An arginine juts from a β-strand of the target, a carboxypeptidase-like regulatory domain-containing protein from Bacteroidales, beside a surface of threonines, an isoleucine and a proline. An 81-residue minibinder lays two helices across this site. All structures and effects here come from comparing computed predictions, not from measurement.

Target: MKKCLLLLGAVIFLLSGCGTYNYDIFASVSGVITDAADGTPLENVSVTIIPGANSILTGADGKFNFSDLEEGQYTVSVQKSGYQSNRKTITAVSGETVNADITMAIIPTN

Starting binder, the first lead: SLRRAIIRQAYLERKERRRQNSEQNLEELAEYAERMIAQAADSEAKQRQYRQDLEEDQAEIRANYRKLLAQDYQEYLAALQ

## Asp57 to glutamine

If you tried D57Q in the binder, what would you anticipate for binding? A steep predicted decline. Asp57, on helix 2, forms a salt bridge with the target's Arg87, and the mutant cannot be placed reliably. Glutamine is longer and uncharged, so it probably cannot replace that pairing.

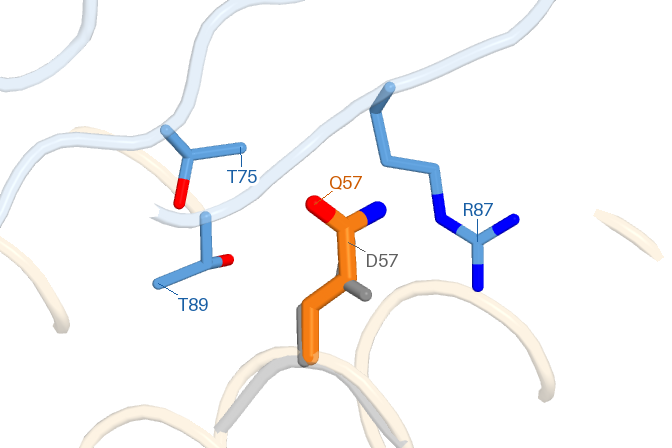
D57Q laid onto the earlier pose near Thr75, Arg87 and Thr89, with the old side chain gray, the new one orange and target residues blue. Each close-up shows one of several predicted models, with close polar atoms joined by dashes; the text counts only contacts that most of the models share.

## Tyr32 and Lys67

Is Y32H/K67R predicted to enhance affinity, reduce it or be neutral? To enhance it, and this mutant becomes the current lead. His32, on helix 1, keeps tyrosine's contacts with the target's Thr48 and Ile50 and its hydrogen bond to Ser77. Arg67, on helix 2, grazes the target's Thr91, where lysine had no lasting contact. Neither edit can be credited alone.

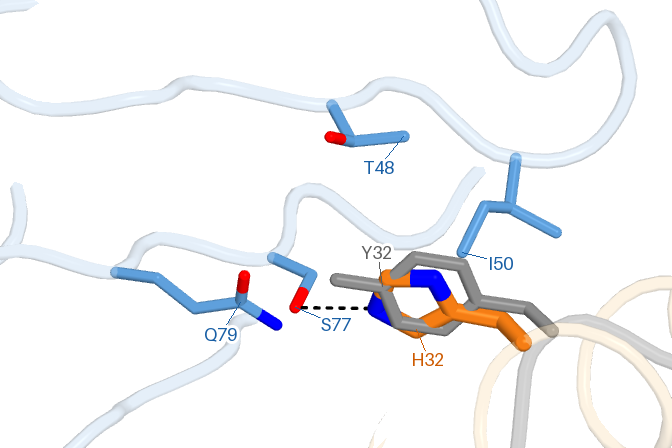
Y32H beside the target's Thr48, Ile50, Ser77 and Gln79.

## Arg14 and Glu60

What does R14E/E60R do to affinity? Predicted affinity falls sharply, and no dependable binding arrangement emerges. The binder's Arg14 forms a salt bridge with the target's Glu71, while Glu60 starts out against the target's Thr89, near Arg87. Both reversals could bring like charges together, but their effects cannot be separated.

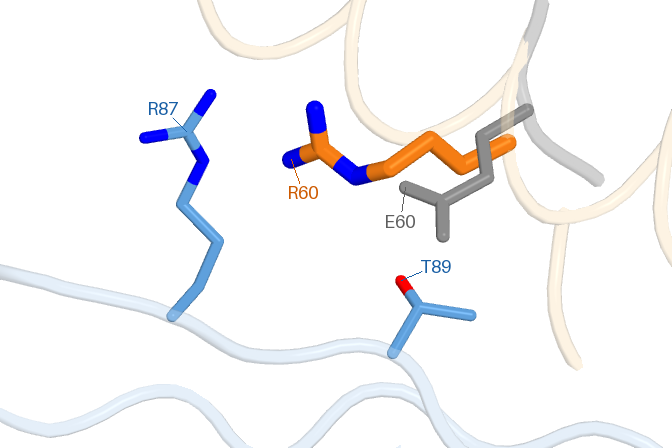
E60R laid onto the earlier pose near the target's Arg87 and Thr89.

## Ala33 to threonine

After A33T, does the binder hold on more or less avidly? More avidly, the prediction suggests, so the edit joins the current lead. Neither side chain at this helix 1 position keeps a contact with the target, leaving the gain unexplained.

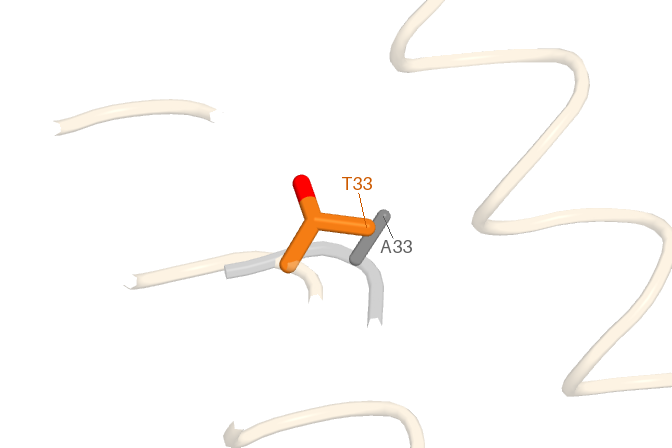
A33T, with no target residue close enough to draw.

## Glu28 to leucine

What would you expect from E28L? A large drop in predicted binding. Glu28, on helix 1, rests against the target's Pro51 and hydrogen-bonds to the backbone of Gly52. Leucine keeps the proline contact but cannot make that bond, which likely helps fix the helix against this loop.

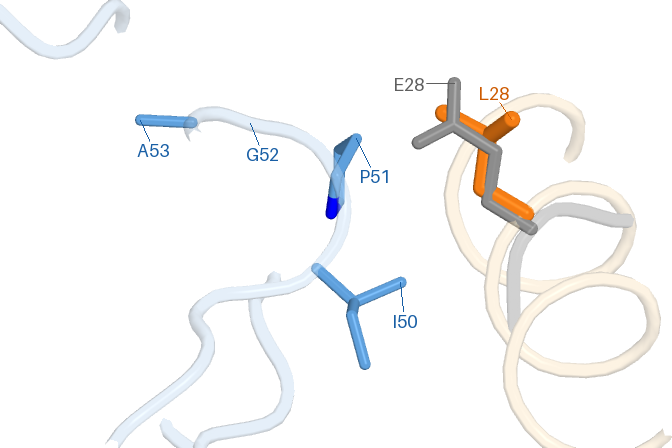
E28L beside the target's Ile50, Pro51, Gly52 and Ala53.

## Met36 to leucine

How would you classify M36L? As neutral in the prediction, so the current lead keeps methionine. Both side chains lie against the target's Gln79 from helix 1, and the binder's Tyr50 gains contact with the target's Ser85. One sizeable nonpolar side chain seems able to replace another here.

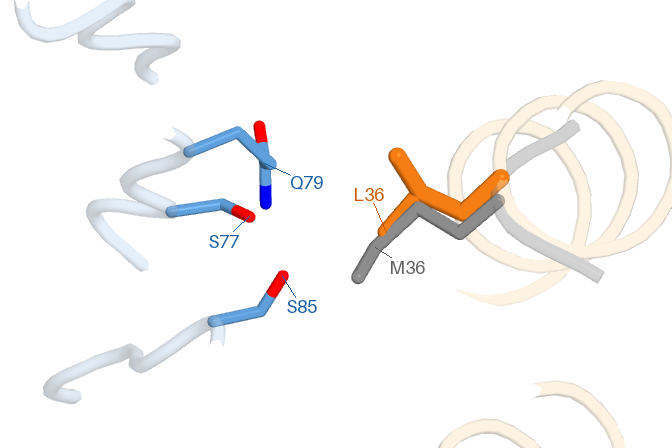
M36L near the target's Ser77, Gln79 and Ser85.

## Gln24 and Tyr50

How does Q24F/Y50H affect affinity? Computed affinity decreases greatly, and the mutant finds no convincing position on the target. In the current lead, Gln24 on helix 1 leans on the target's Pro51, and Tyr50 on helix 2 only brushes Ser85. Phenylalanine may crowd the proline loop, but the histidine could also be responsible.

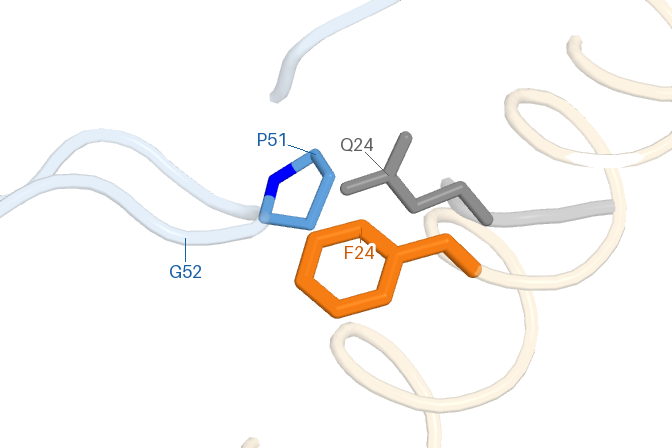
Q24F beside the target's Pro51 and Gly52.

## Ile61 to histidine

Does I61H make binding more or less avid? Much less, according to the prediction, which leaves the binder's placement uncertain. Ile61, on helix 2, hydrogen-bonds to the target's Gln73 through its backbone. Histidine has the same backbone, so the ring's shape or polarity is the likelier cause.

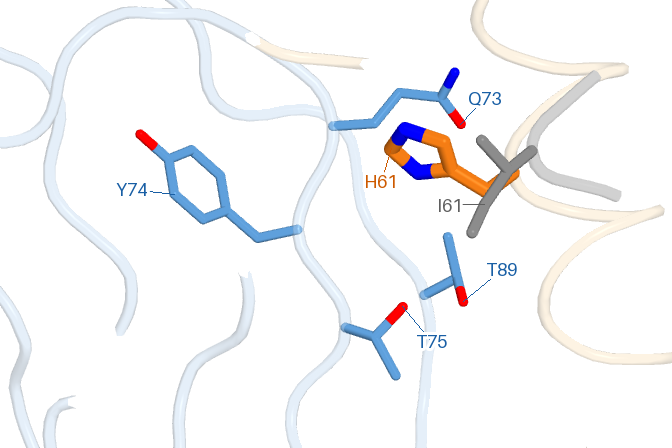
I61H laid onto the earlier pose near the target's Gln73, Tyr74, Thr75 and Thr89.

## Asp57 to glutamate

If you tried D57E, what outcome would you anticipate? A major predicted decline. Glutamate retains the salt bridge to the target's Arg87, adding contact with Thr75 and a hydrogen bond to Thr89. However, the binder's Asp53 and Glu56 both lose their bridges to Arg87. Taken with D57Q, this suggests that aspartate's short reach lets the acids share the arginine.

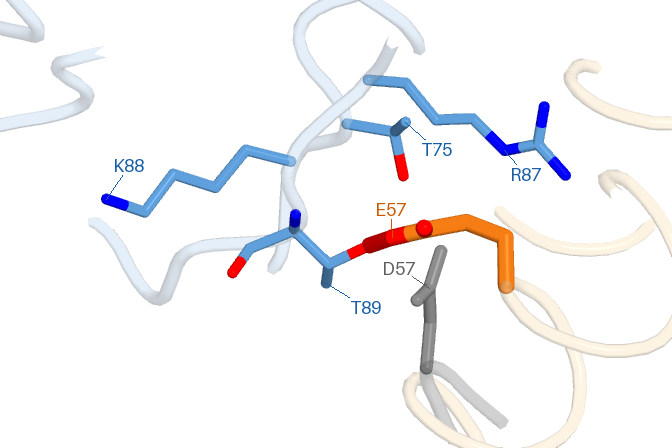
D57E among the target's Thr75, Arg87, Lys88 and Thr89.

## Met36 to threonine

Is M36T affinity-enhancing, affinity-reducing or neutral? It is predicted to reduce affinity. Threonine trades methionine's close fit against the target's Gln79 for a hydrogen bond to it. Since leucine is tolerated, nonpolar bulk seems worth more here than that bond.

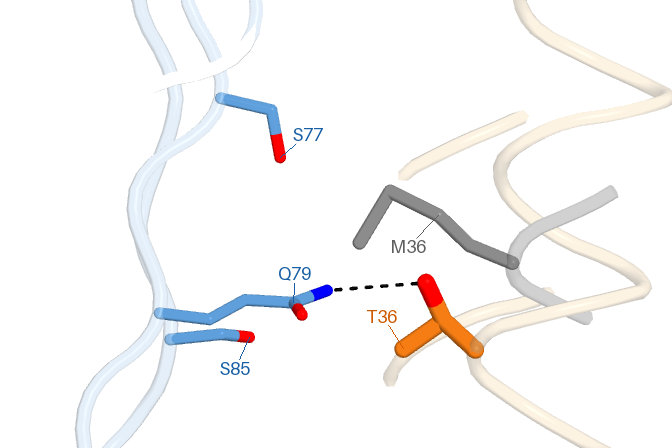
M36T near the target's Ser77, Gln79 and Ser85.

## Leu29 to asparagine

What effect does L29N have? Modelled affinity drops steeply. Leu29, on helix 1, covers the target's Ile50 and Thr75, which asparagine only skims. A polar amide probably suits this greasy patch poorly, and a new hydrogen bond from the binder's Gln49 to the target's Ser85 does not compensate.

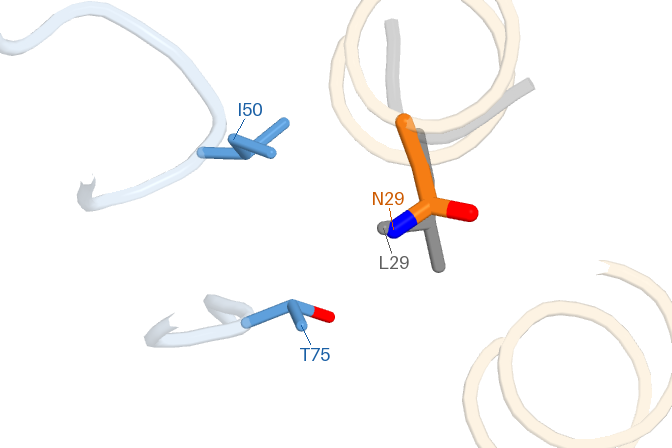
L29N facing the target's Ile50 and Thr75.

## Gln39 and Ile61

After Q39E/I61L, is binding more or less avid? Far less, the prediction indicates. On helix 1, Glu39 gives up glutamine's faint contact with the target's Gln79. Leu61 keeps the backbone bond to the target's Gln73 and presses against Gln73 and Thr89, but the binder's Leu68 loses its contact with Thr91. Helix 2 may have shifted, though neither edit can be singled out.

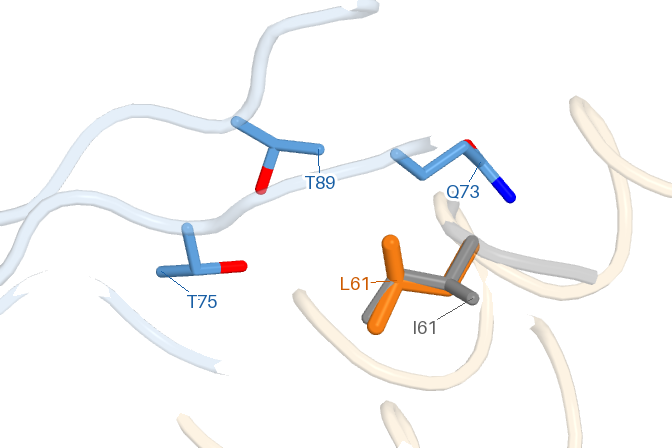
I61L beside the target's Gln73, Thr75 and Thr89.

## Asn64 to aspartate

What would you anticipate from N64D? A severe predicted decline. Asn64, on helix 2, nestles against the target's Gln73 and hydrogen-bonds to it, whereas aspartate hardly reaches it. The binder's Leu68 also leaves the target's Thr91. Losing the amide, which can donate a hydrogen bond, may loosen this end of the helix in this design.

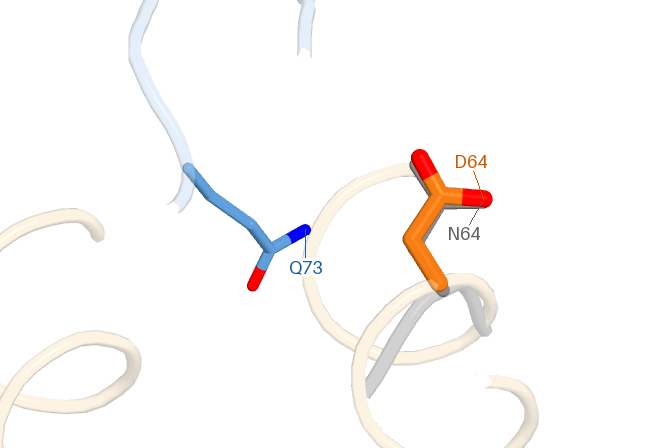
N64D beside the target's Gln73, with the old binder laid onto the new pose.

## Glu28 to valine

How should E28V be classified? As strongly affinity-reducing in the prediction, with no trustworthy bound arrangement. Like leucine, valine cannot reproduce glutamate's hydrogen bond to the backbone of the target's Gly52. Its branching close to the backbone also tends to suit helices poorly.

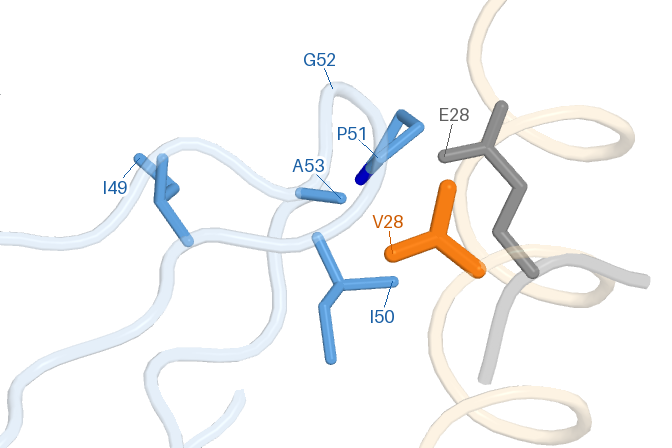
E28V laid onto the earlier pose near the target's Ile50, Pro51, Gly52 and Ala53.

## Asn25 to leucine

What does N25L do to affinity? Predicted affinity increases, and the mutant becomes the current lead. Asn25, on helix 1, touches the target's Pro51 and hydrogen-bonds to the backbone of Gln73. Leucine surrenders that bond but fits against Ile50, Pro51, Gln73 and Tyr74. The broader nonpolar contact plausibly outweighs the loss.

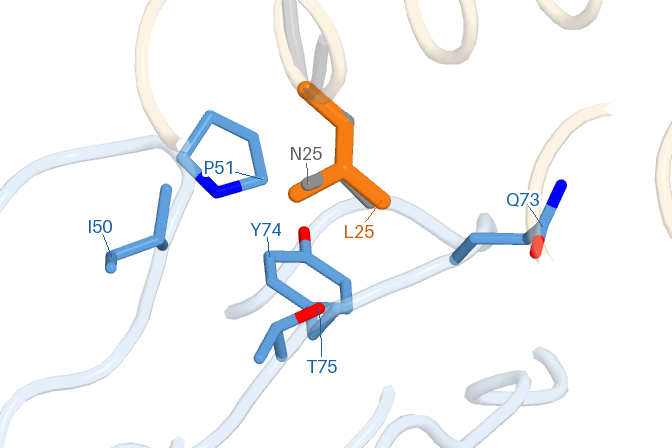
N25L among the target's Ile50, Pro51, Gln73, Tyr74 and Thr75.

## Asn64 to aspartate alongside Leu25

With Leu25 present, does N64D make binding more or less avid? Apparently neither: predicted binding looks unchanged, and the current lead keeps asparagine. Aspartate again loses the hydrogen bond to the target's Gln73, but the binder's Leu68 does not lose its Thr91 contact this time. Leu25 may steady the interface enough to make that bond dispensable.

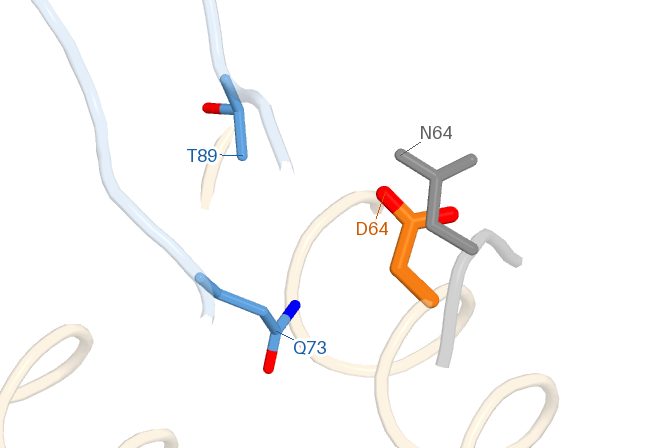
N64D near the target's Gln73 and Thr89.

## What the target wants

The best design carries Y32H/K67R, A33T and N25L. Its interface is modelled with confidence, and it is predicted to bind far better than the starting binder.

Final binder: SLRRAIIRQAYLERKERRRQNSEQLLEELAEHTERMIAQAADSEAKQRQYRQDLEEDQAEIRANYRRLLAQDYQEYLAALQ

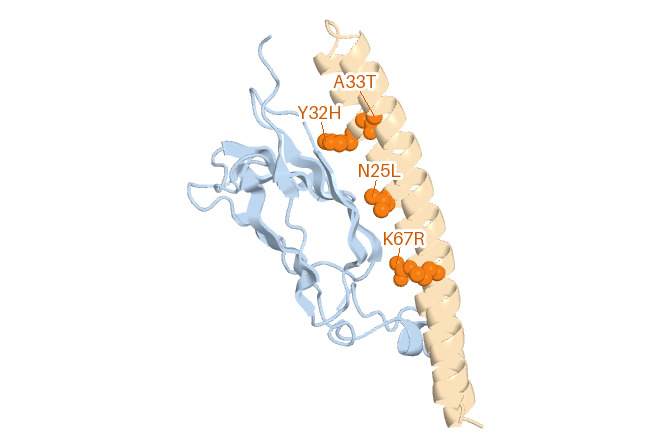
The final complex, with the target pale blue, the binder pale orange and the changed side chains as orange spheres.

On helix 1, the predictions favor leucines at 25 and 29 over the target's patch around Ile50, and glutamate at 28 to bond with the Gly52 backbone. Histidine or tyrosine at 32 reaches Ser77, and methionine or leucine at 36 suits Gln79. The binder's Arg14, Asn21 and Gln24 meet the target's Glu71, Gly72 and Pro51 respectively, although none is tested alone.

On helix 2, they favor aspartate at 57, sharing the target's Arg87 with the binder's Asp53 and Glu56. Ile61 and Asn64 meet the target's Gln73, with Asn64 mattering less once Leu25 is present, and Leu68 rests on Thr91.

The predictions argue against lengthening residue 57, putting nonpolar side chains at 28, placing small polar ones at 29 or 36, and using histidine at 61. The paired charge reversal at 14 and 60 is also best avoided.